# Mutational Study of a Minibinder Against a Four Helix Bundle Protein

A lone tyrosine, the only aromatic residue in a lysine-rich patch, marks the binding site on the four helix bundle protein from Candidatus Kuenenbacteria. A 63-residue, three-helix minibinder against this site was mutated in rounds, each starting from the working design, the best found so far. All structures were modelled rather than measured, so every effect on binding is a prediction.

Target sequence: MDYQNNTRNPEDLYARIKKFVVEVIRLVEKLPHDTIGYRIGGQLVDSSGSIGANYAEAQSSRSKKEFGAICGIALKESKETLFWLEIIKDSNIVNENLDSLIDECQQLSKILAKIIINCYQNQK

Starting binder: NKELGKAFSDYLNEQMAINEEFAKLADKVHDGEDLSDEEEDKFEELIAEAFEEFLEIIEEANQ

Computed backbone of the complex, before any changes:
């Protein structure tokens, strides 16, 4: 099994997360410059940025269990990011197809979930 | 914070002991088996929900 080909390499995943966050920032720039757009944009920047920030922090962990818990925070942030992306899509507040960005957010969440479970003590 | 990581590990083991589907999916991931799209969606949901519930427990204990 070659886990490195599935973006499970920490450096590859971190780069993938950063690229995703940059794409979220580009979407936020297209939101309406009004109360709704400003509030949703702030939430998106905070949550998507936190995915990357927590994954980077996890790299300094002293144990696999600590690594897993910090990745749990990154997963939580990816779920919040997904929520706001879906709100933008469903509310039609931008003239933008969000399906690929939503899919990428979902893929990041799935990768993080697998990383987390592989950190627990019942490892074979 | 090593105490938090150990506490979450213990919580996950407890959840897998009471949820057979969760335990089976976790075993597949641990063994490197491919999950179907439905299994991946369910597993991600189970992990995310477990972490959210764990955080709520920790917050309540620290009041």

## Round 1

Once F to L at position 51 and E to K at position 52 were in the binder, predicted affinity was far lower. L51 still touched target G72, but K52 lost the glutamate's contact with target K76, plausibly through charge repulsion. Binder F8 and I47 also let go of target I116.

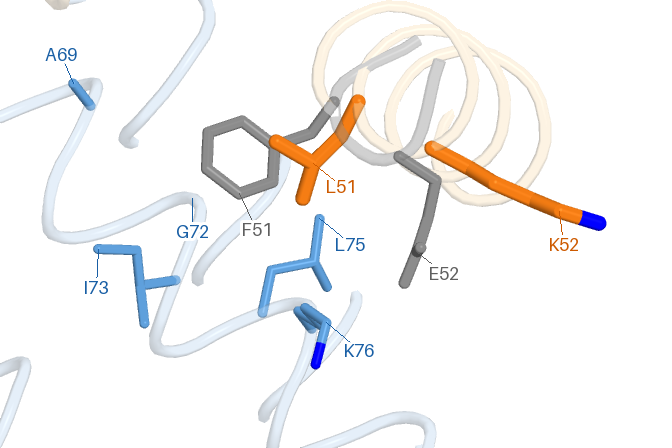
F to L at position 51 and E to K at position 52, old side chains gray and new orange, with target G72, L75 and K76 in blue. Only one of the repeated predictions is pictured each time, with dashes for its possible hydrogen bonds; the text follows the consensus of the predictions, so the two can differ.

## Round 2

L to Q at position 12 and E to I at position 52 gave a binder predicted to bind far more weakly. It could not be placed reliably on the target. L12 had grazed target I116, I117 and Y120, where a polar amide may fit poorly, and the acid beside target K76 was again missing.

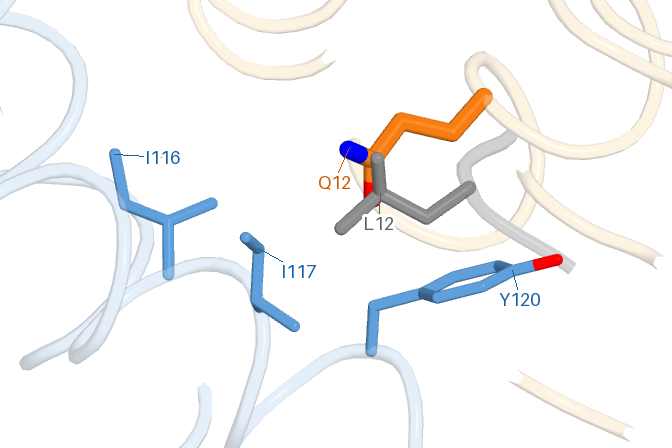
L to Q at position 12, with target I116, I117 and Y120.

## Round 3

Following F to L at position 43 and F to V at position 51, the target was predicted to be bound better, and both mutations entered the working design. L43 only brushed target I117, while V51 kept target G72 but not I73. Binder F8 gained target A69. Smaller side chains may have let the helices settle differently, but the contacts offered no clear explanation.

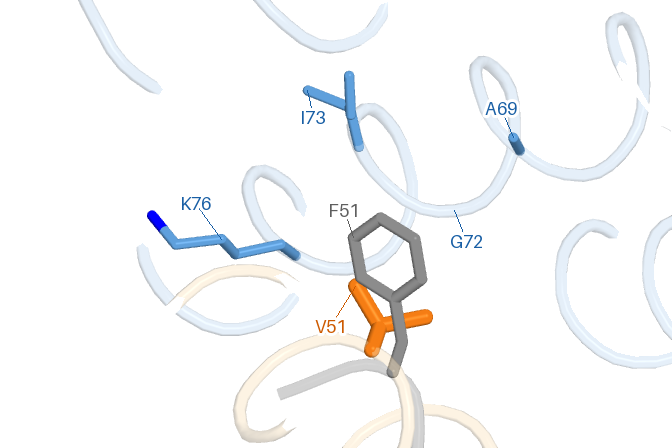
F to V at position 51, with target G72 and I73.

## Round 4

With G to D at position 5 and M to N at position 16 in place, computed affinity was far lower. No dependable complex emerged. D5 may have been repelled by target E66, and N16 removed a hydrophobic side chain from the edge of target I117.

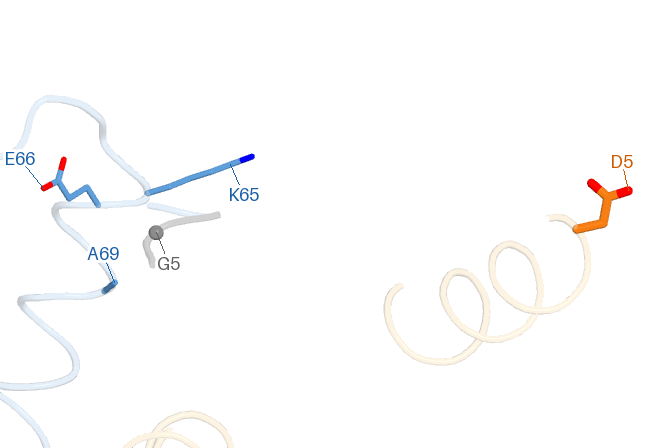
G to D at position 5, overlaid on the earlier pose, with target K65, E66 and A69.

## Round 5

F to V at position 8 and H to K at position 30 were evaluated, and predicted binding was far weaker. The binder's placement became uncertain. F8 had covered target A69, I116 and Y120, and H30 had hydrogen-bonded to the backbone of target I117 and Y120, so either loss could have mattered.

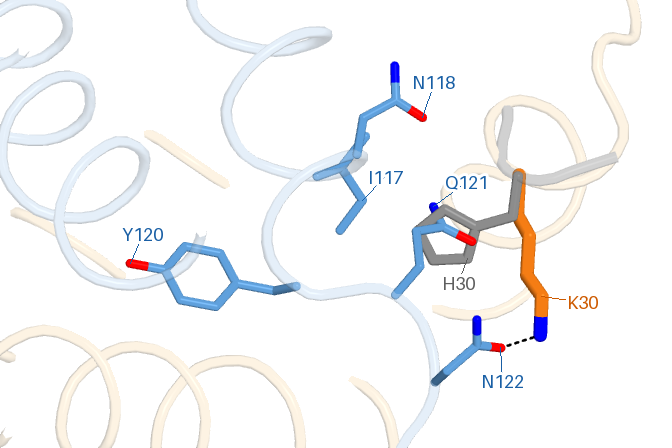
H to K at position 30, with target I117, Y120 and Q121.

## Round 6

Following S to K at position 9 and A to F at position 26, modelled binding was far worse. K9 retained target K65 and Y120, and F26 extended from target I117 to Y120 and Q121. Despite the added contacts, the lysine may have been repelled by K65, or the ring may have crowded a space suited to alanine.

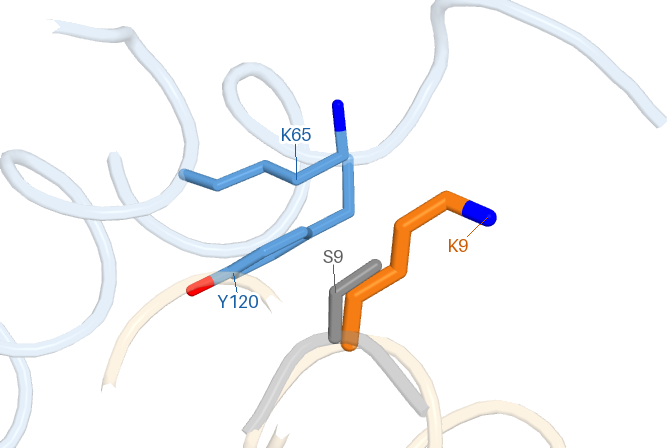
S to K at position 9, with target K65 and Y120.

## Round 7

Once N to K at position 1, K to Y at position 2 and L to M at position 43 were introduced, predicted affinity was lower. Y2 replaced a like-charge pairing with packing against target R62, and M43 reached target K114. These gains may have been outweighed by the loss of position 1's backbone hydrogen bond to target E66 and binder I47's contact with target I117.

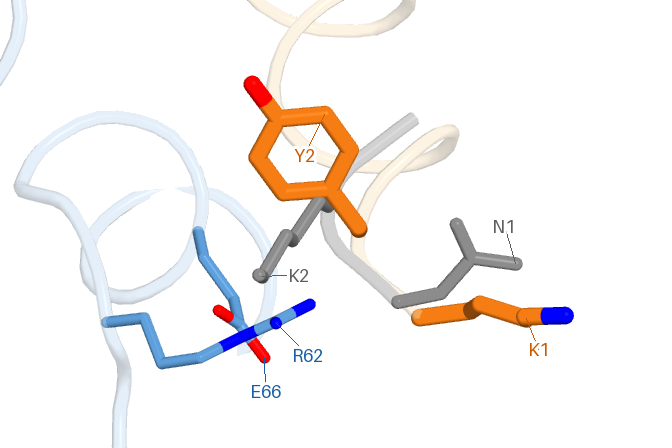
K to Y at position 2 and N to K at position 1, with target R62 and E66.

## Round 8

G to S at position 5 and E to K at position 40 yielded a binder expected to bind far more weakly. S5 lay against target K65 and E66, but K40 lost the salt bridge to target K114 and found no stable partner. Charge reversal beside a lysine was the likelier cause, though it was not tested alone.

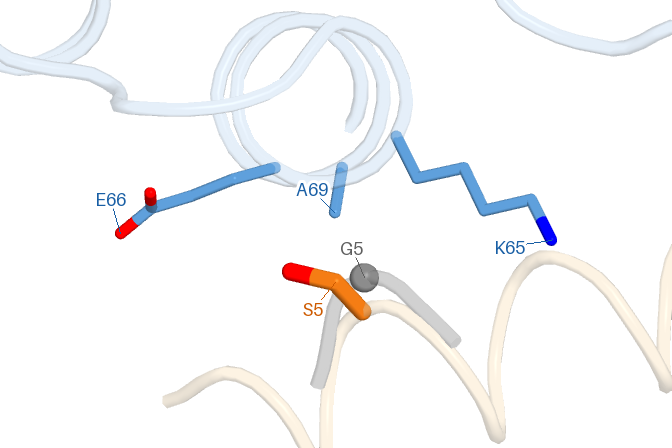
G to S at position 5, with target K65, E66 and A69.

## Round 9

Following S to G at position 9 and E to L at position 44, predicted binding was about the same, and the working design stood. G9 scarcely reached target Y120. L44 gave up the salt bridge to target K79 and leaned on target L75 and S109, suggesting that hydrophobic packing could offset the lost ion pair.

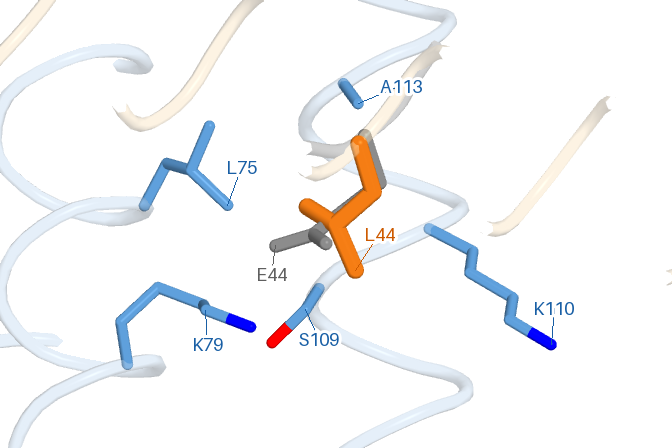
E to L at position 44, with target L75, K79 and S109.

## Round 10

With G to Y at position 5, S to F at position 9 and D to G at position 41, computed affinity was higher, and all three were kept. Y5 covered target K65, E66 and A69, while F9 added target G68, I116 and C119 to the serine's contacts. Binder N13 gained a hydrogen bond to target Y120. The rings probably filled space over the target's small glycine and alanine, outweighing the loss of D41's salt bridge to target K110.

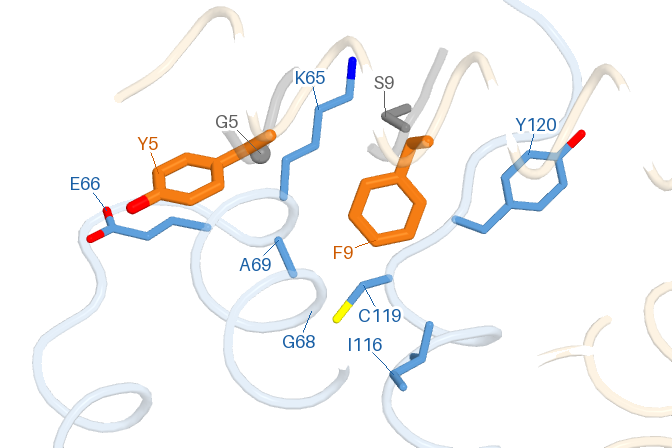
S to F at position 9 and G to Y at position 5, with target K65, G68, A69 and Y120.

## Round 11

F to V at position 9, E to I at position 40 and V to I at position 51 were evaluated, and modelled binding was far weaker. V9 no longer reached target G68, I116 or C119, and I40 could not form the salt bridge to target K114. Either loss could have outweighed I51's new contact with target L75.

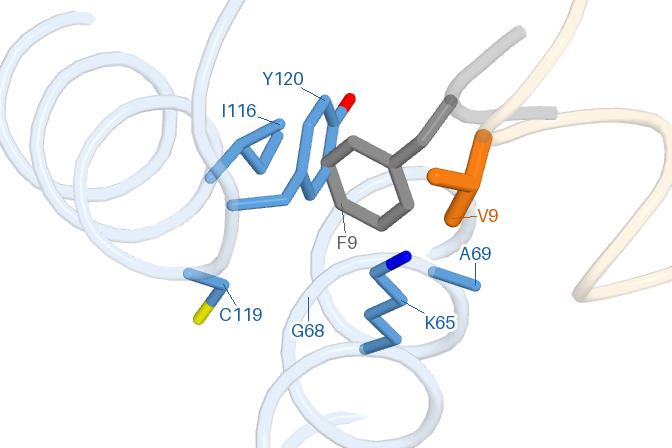
F to V at position 9, with target G68, I116 and C119.

## Round 12

Following N to S at position 13, A to P at position 26 and L to F at position 55, the target was predicted to be bound far worse. S13 lost the hydrogen bond to target Y120, whereas F55 kept target I73 and K76. P26 left target I117 and, lacking a backbone amide hydrogen, may have distorted the binder's second helix.

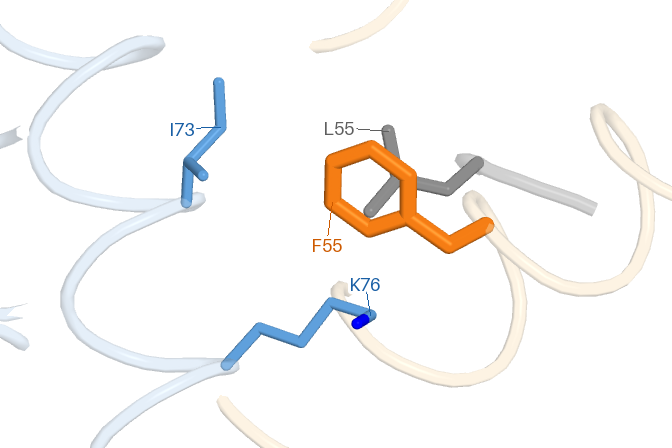
L to F at position 55, with target I73 and K76.

## Round 13

Once N to E at position 13 and I to V at position 47 were present, predicted affinity was higher, and both were carried forward. E13 still rested on target Y120 but exchanged its hydrogen bond for a salt bridge to target K124, and binder D10 gained a hydrogen bond to target Q123. V47 retained target L75, A113, I116 and I117, so the new polar contacts were a plausible but unproven cause.

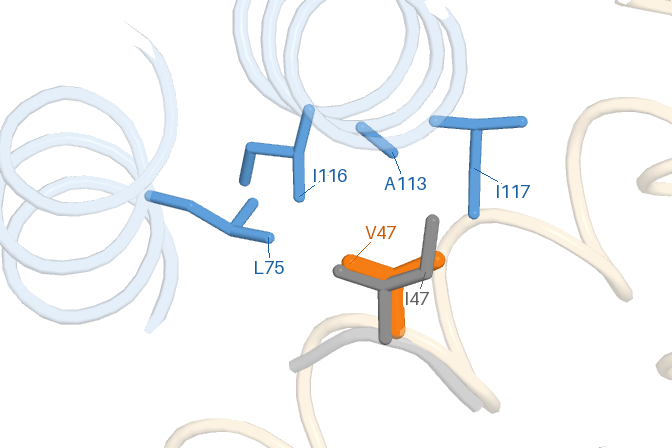
I to V at position 47, with target L75, A113, I116 and I117.

## Round 14

F to Y at position 9, H to L at position 30 and E to D at position 40 gave a binder predicted to bind about as strongly, and none was adopted. Y9 gained a hydrogen bond to the backbone of target I116 while L30 lost one to target I117, perhaps an even trade. The shorter D40 preserved the salt bridge to target K114.

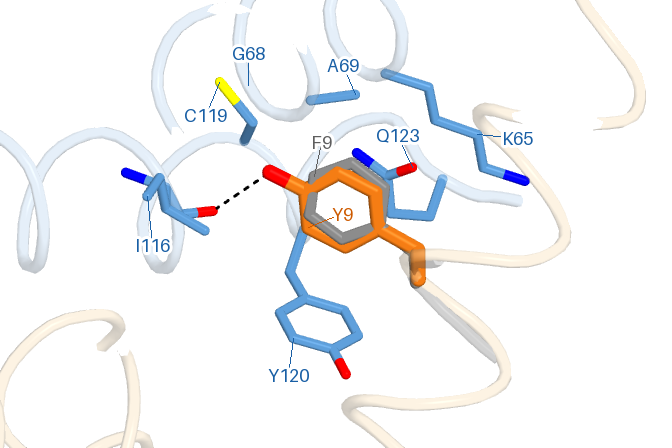
F to Y at position 9, with target I116, C119 and Y120.

## Round 15

Following F to Y at position 22 and E to K at position 44, computed binding was far worse. Modelling found no trustworthy arrangement. F22 had touched target I117, where a hydroxyl may be unwelcome, and K44 reversed a charge that had sat between target K79 and K110.

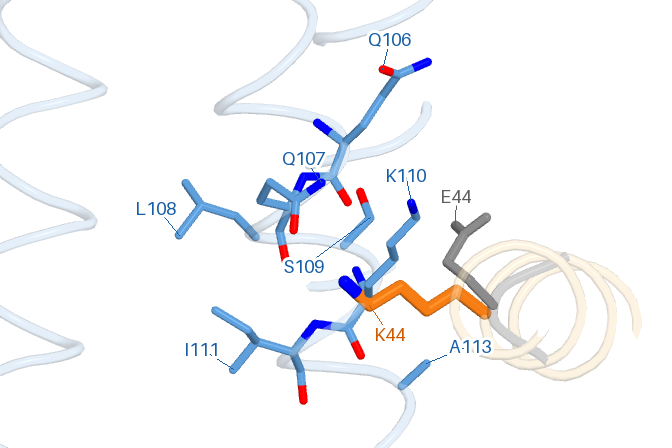
E to K at position 44, overlaid on the earlier pose, with target S109, K110 and A113.

## Round 16

With D to E at position 37 and E to R at position 44, predicted affinity was far lower. E37 gained a salt bridge to target K110, but R44 lost target K79 and A113. Since leucine had been tolerated at position 44, the positive charge probably mattered more than the missing salt bridge.

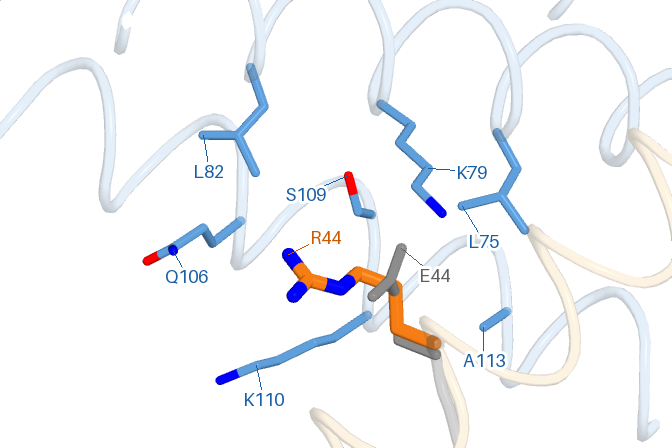
E to R at position 44, with target K79, S109 and K110.

## Round 17

Y to P at position 5 and F to Y at position 9 were evaluated, and modelled binding about matched the working design, which was retained. P5 kept target K65, E66 and A69, perhaps because proline is tolerated near the start of a helix. Y9 again hydrogen-bonded to the backbone of target I116 without evident net benefit.

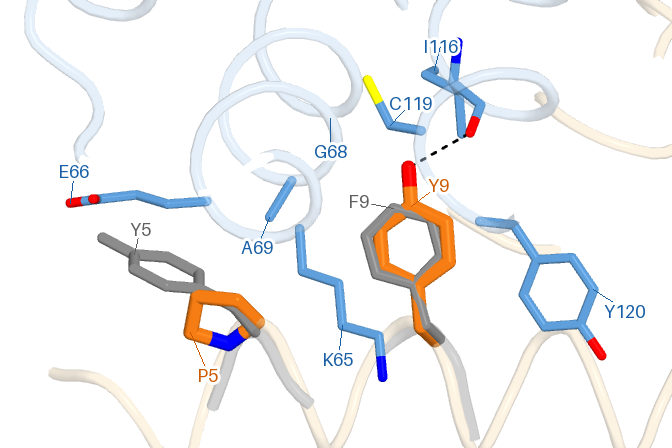
F to Y at position 9 and Y to P at position 5, with target K65, A69, I116 and Y120.

## Round 18

Following Y to R at position 5, D to E at position 10 and A to L at position 48, predicted binding was far worse. R5 withdrew from target K65, possibly repelled, and E10 lost the hydrogen bond to target Q123. L48 kept target L75 and K79, though its bulk may explain why binder L55 left target I73.

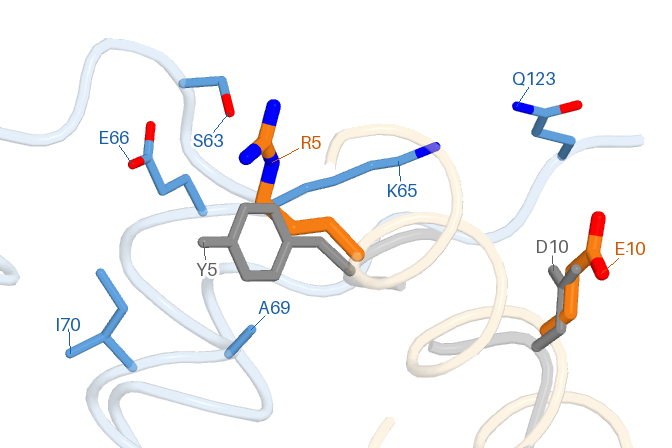
Y to R at position 5 and D to E at position 10, with target K65, E66 and Q123.

## What the Predictions Favored

The best design came from round 13, included the mutations of rounds 3 and 10, and was predicted to bind far better than the start, with a confidently modelled interface.

Final binder: NKELYKAFFDYLEEQMAINEEFAKLADKVHDGEDLSDEEEGKLEELVAEAVEEFLEIIEEANQ

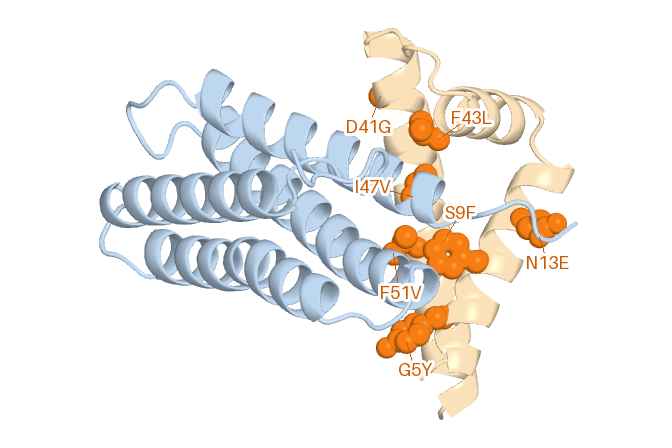
The final complex, with the target pale blue, the binder pale orange and side chains that differ from the start as orange spheres.

Because mutations always came in groups, preferences at single positions remain inferences. The predictions favored a largely hydrophobic center, with binder F22, A26, V29, H30, L43 and V47 around target I117, and compact A48 and V51 against target L75 and G72. On the binder's first helix, they favored aromatic rings at positions 8 and 9, and tyrosine or proline at position 5.

Around this center they favored acids: E13 for target K124, D10 for target Q123, glutamate or aspartate at position 40 for target K114, and E44 for target K79, although leucine was tolerated there. They argued against positive charge at binder positions 5, 9, 40, 44 and 52, all near target lysines, against valine in place of the rings at 8 and 9, against polar amides at 12 and 16, and against phenylalanine or proline at 26.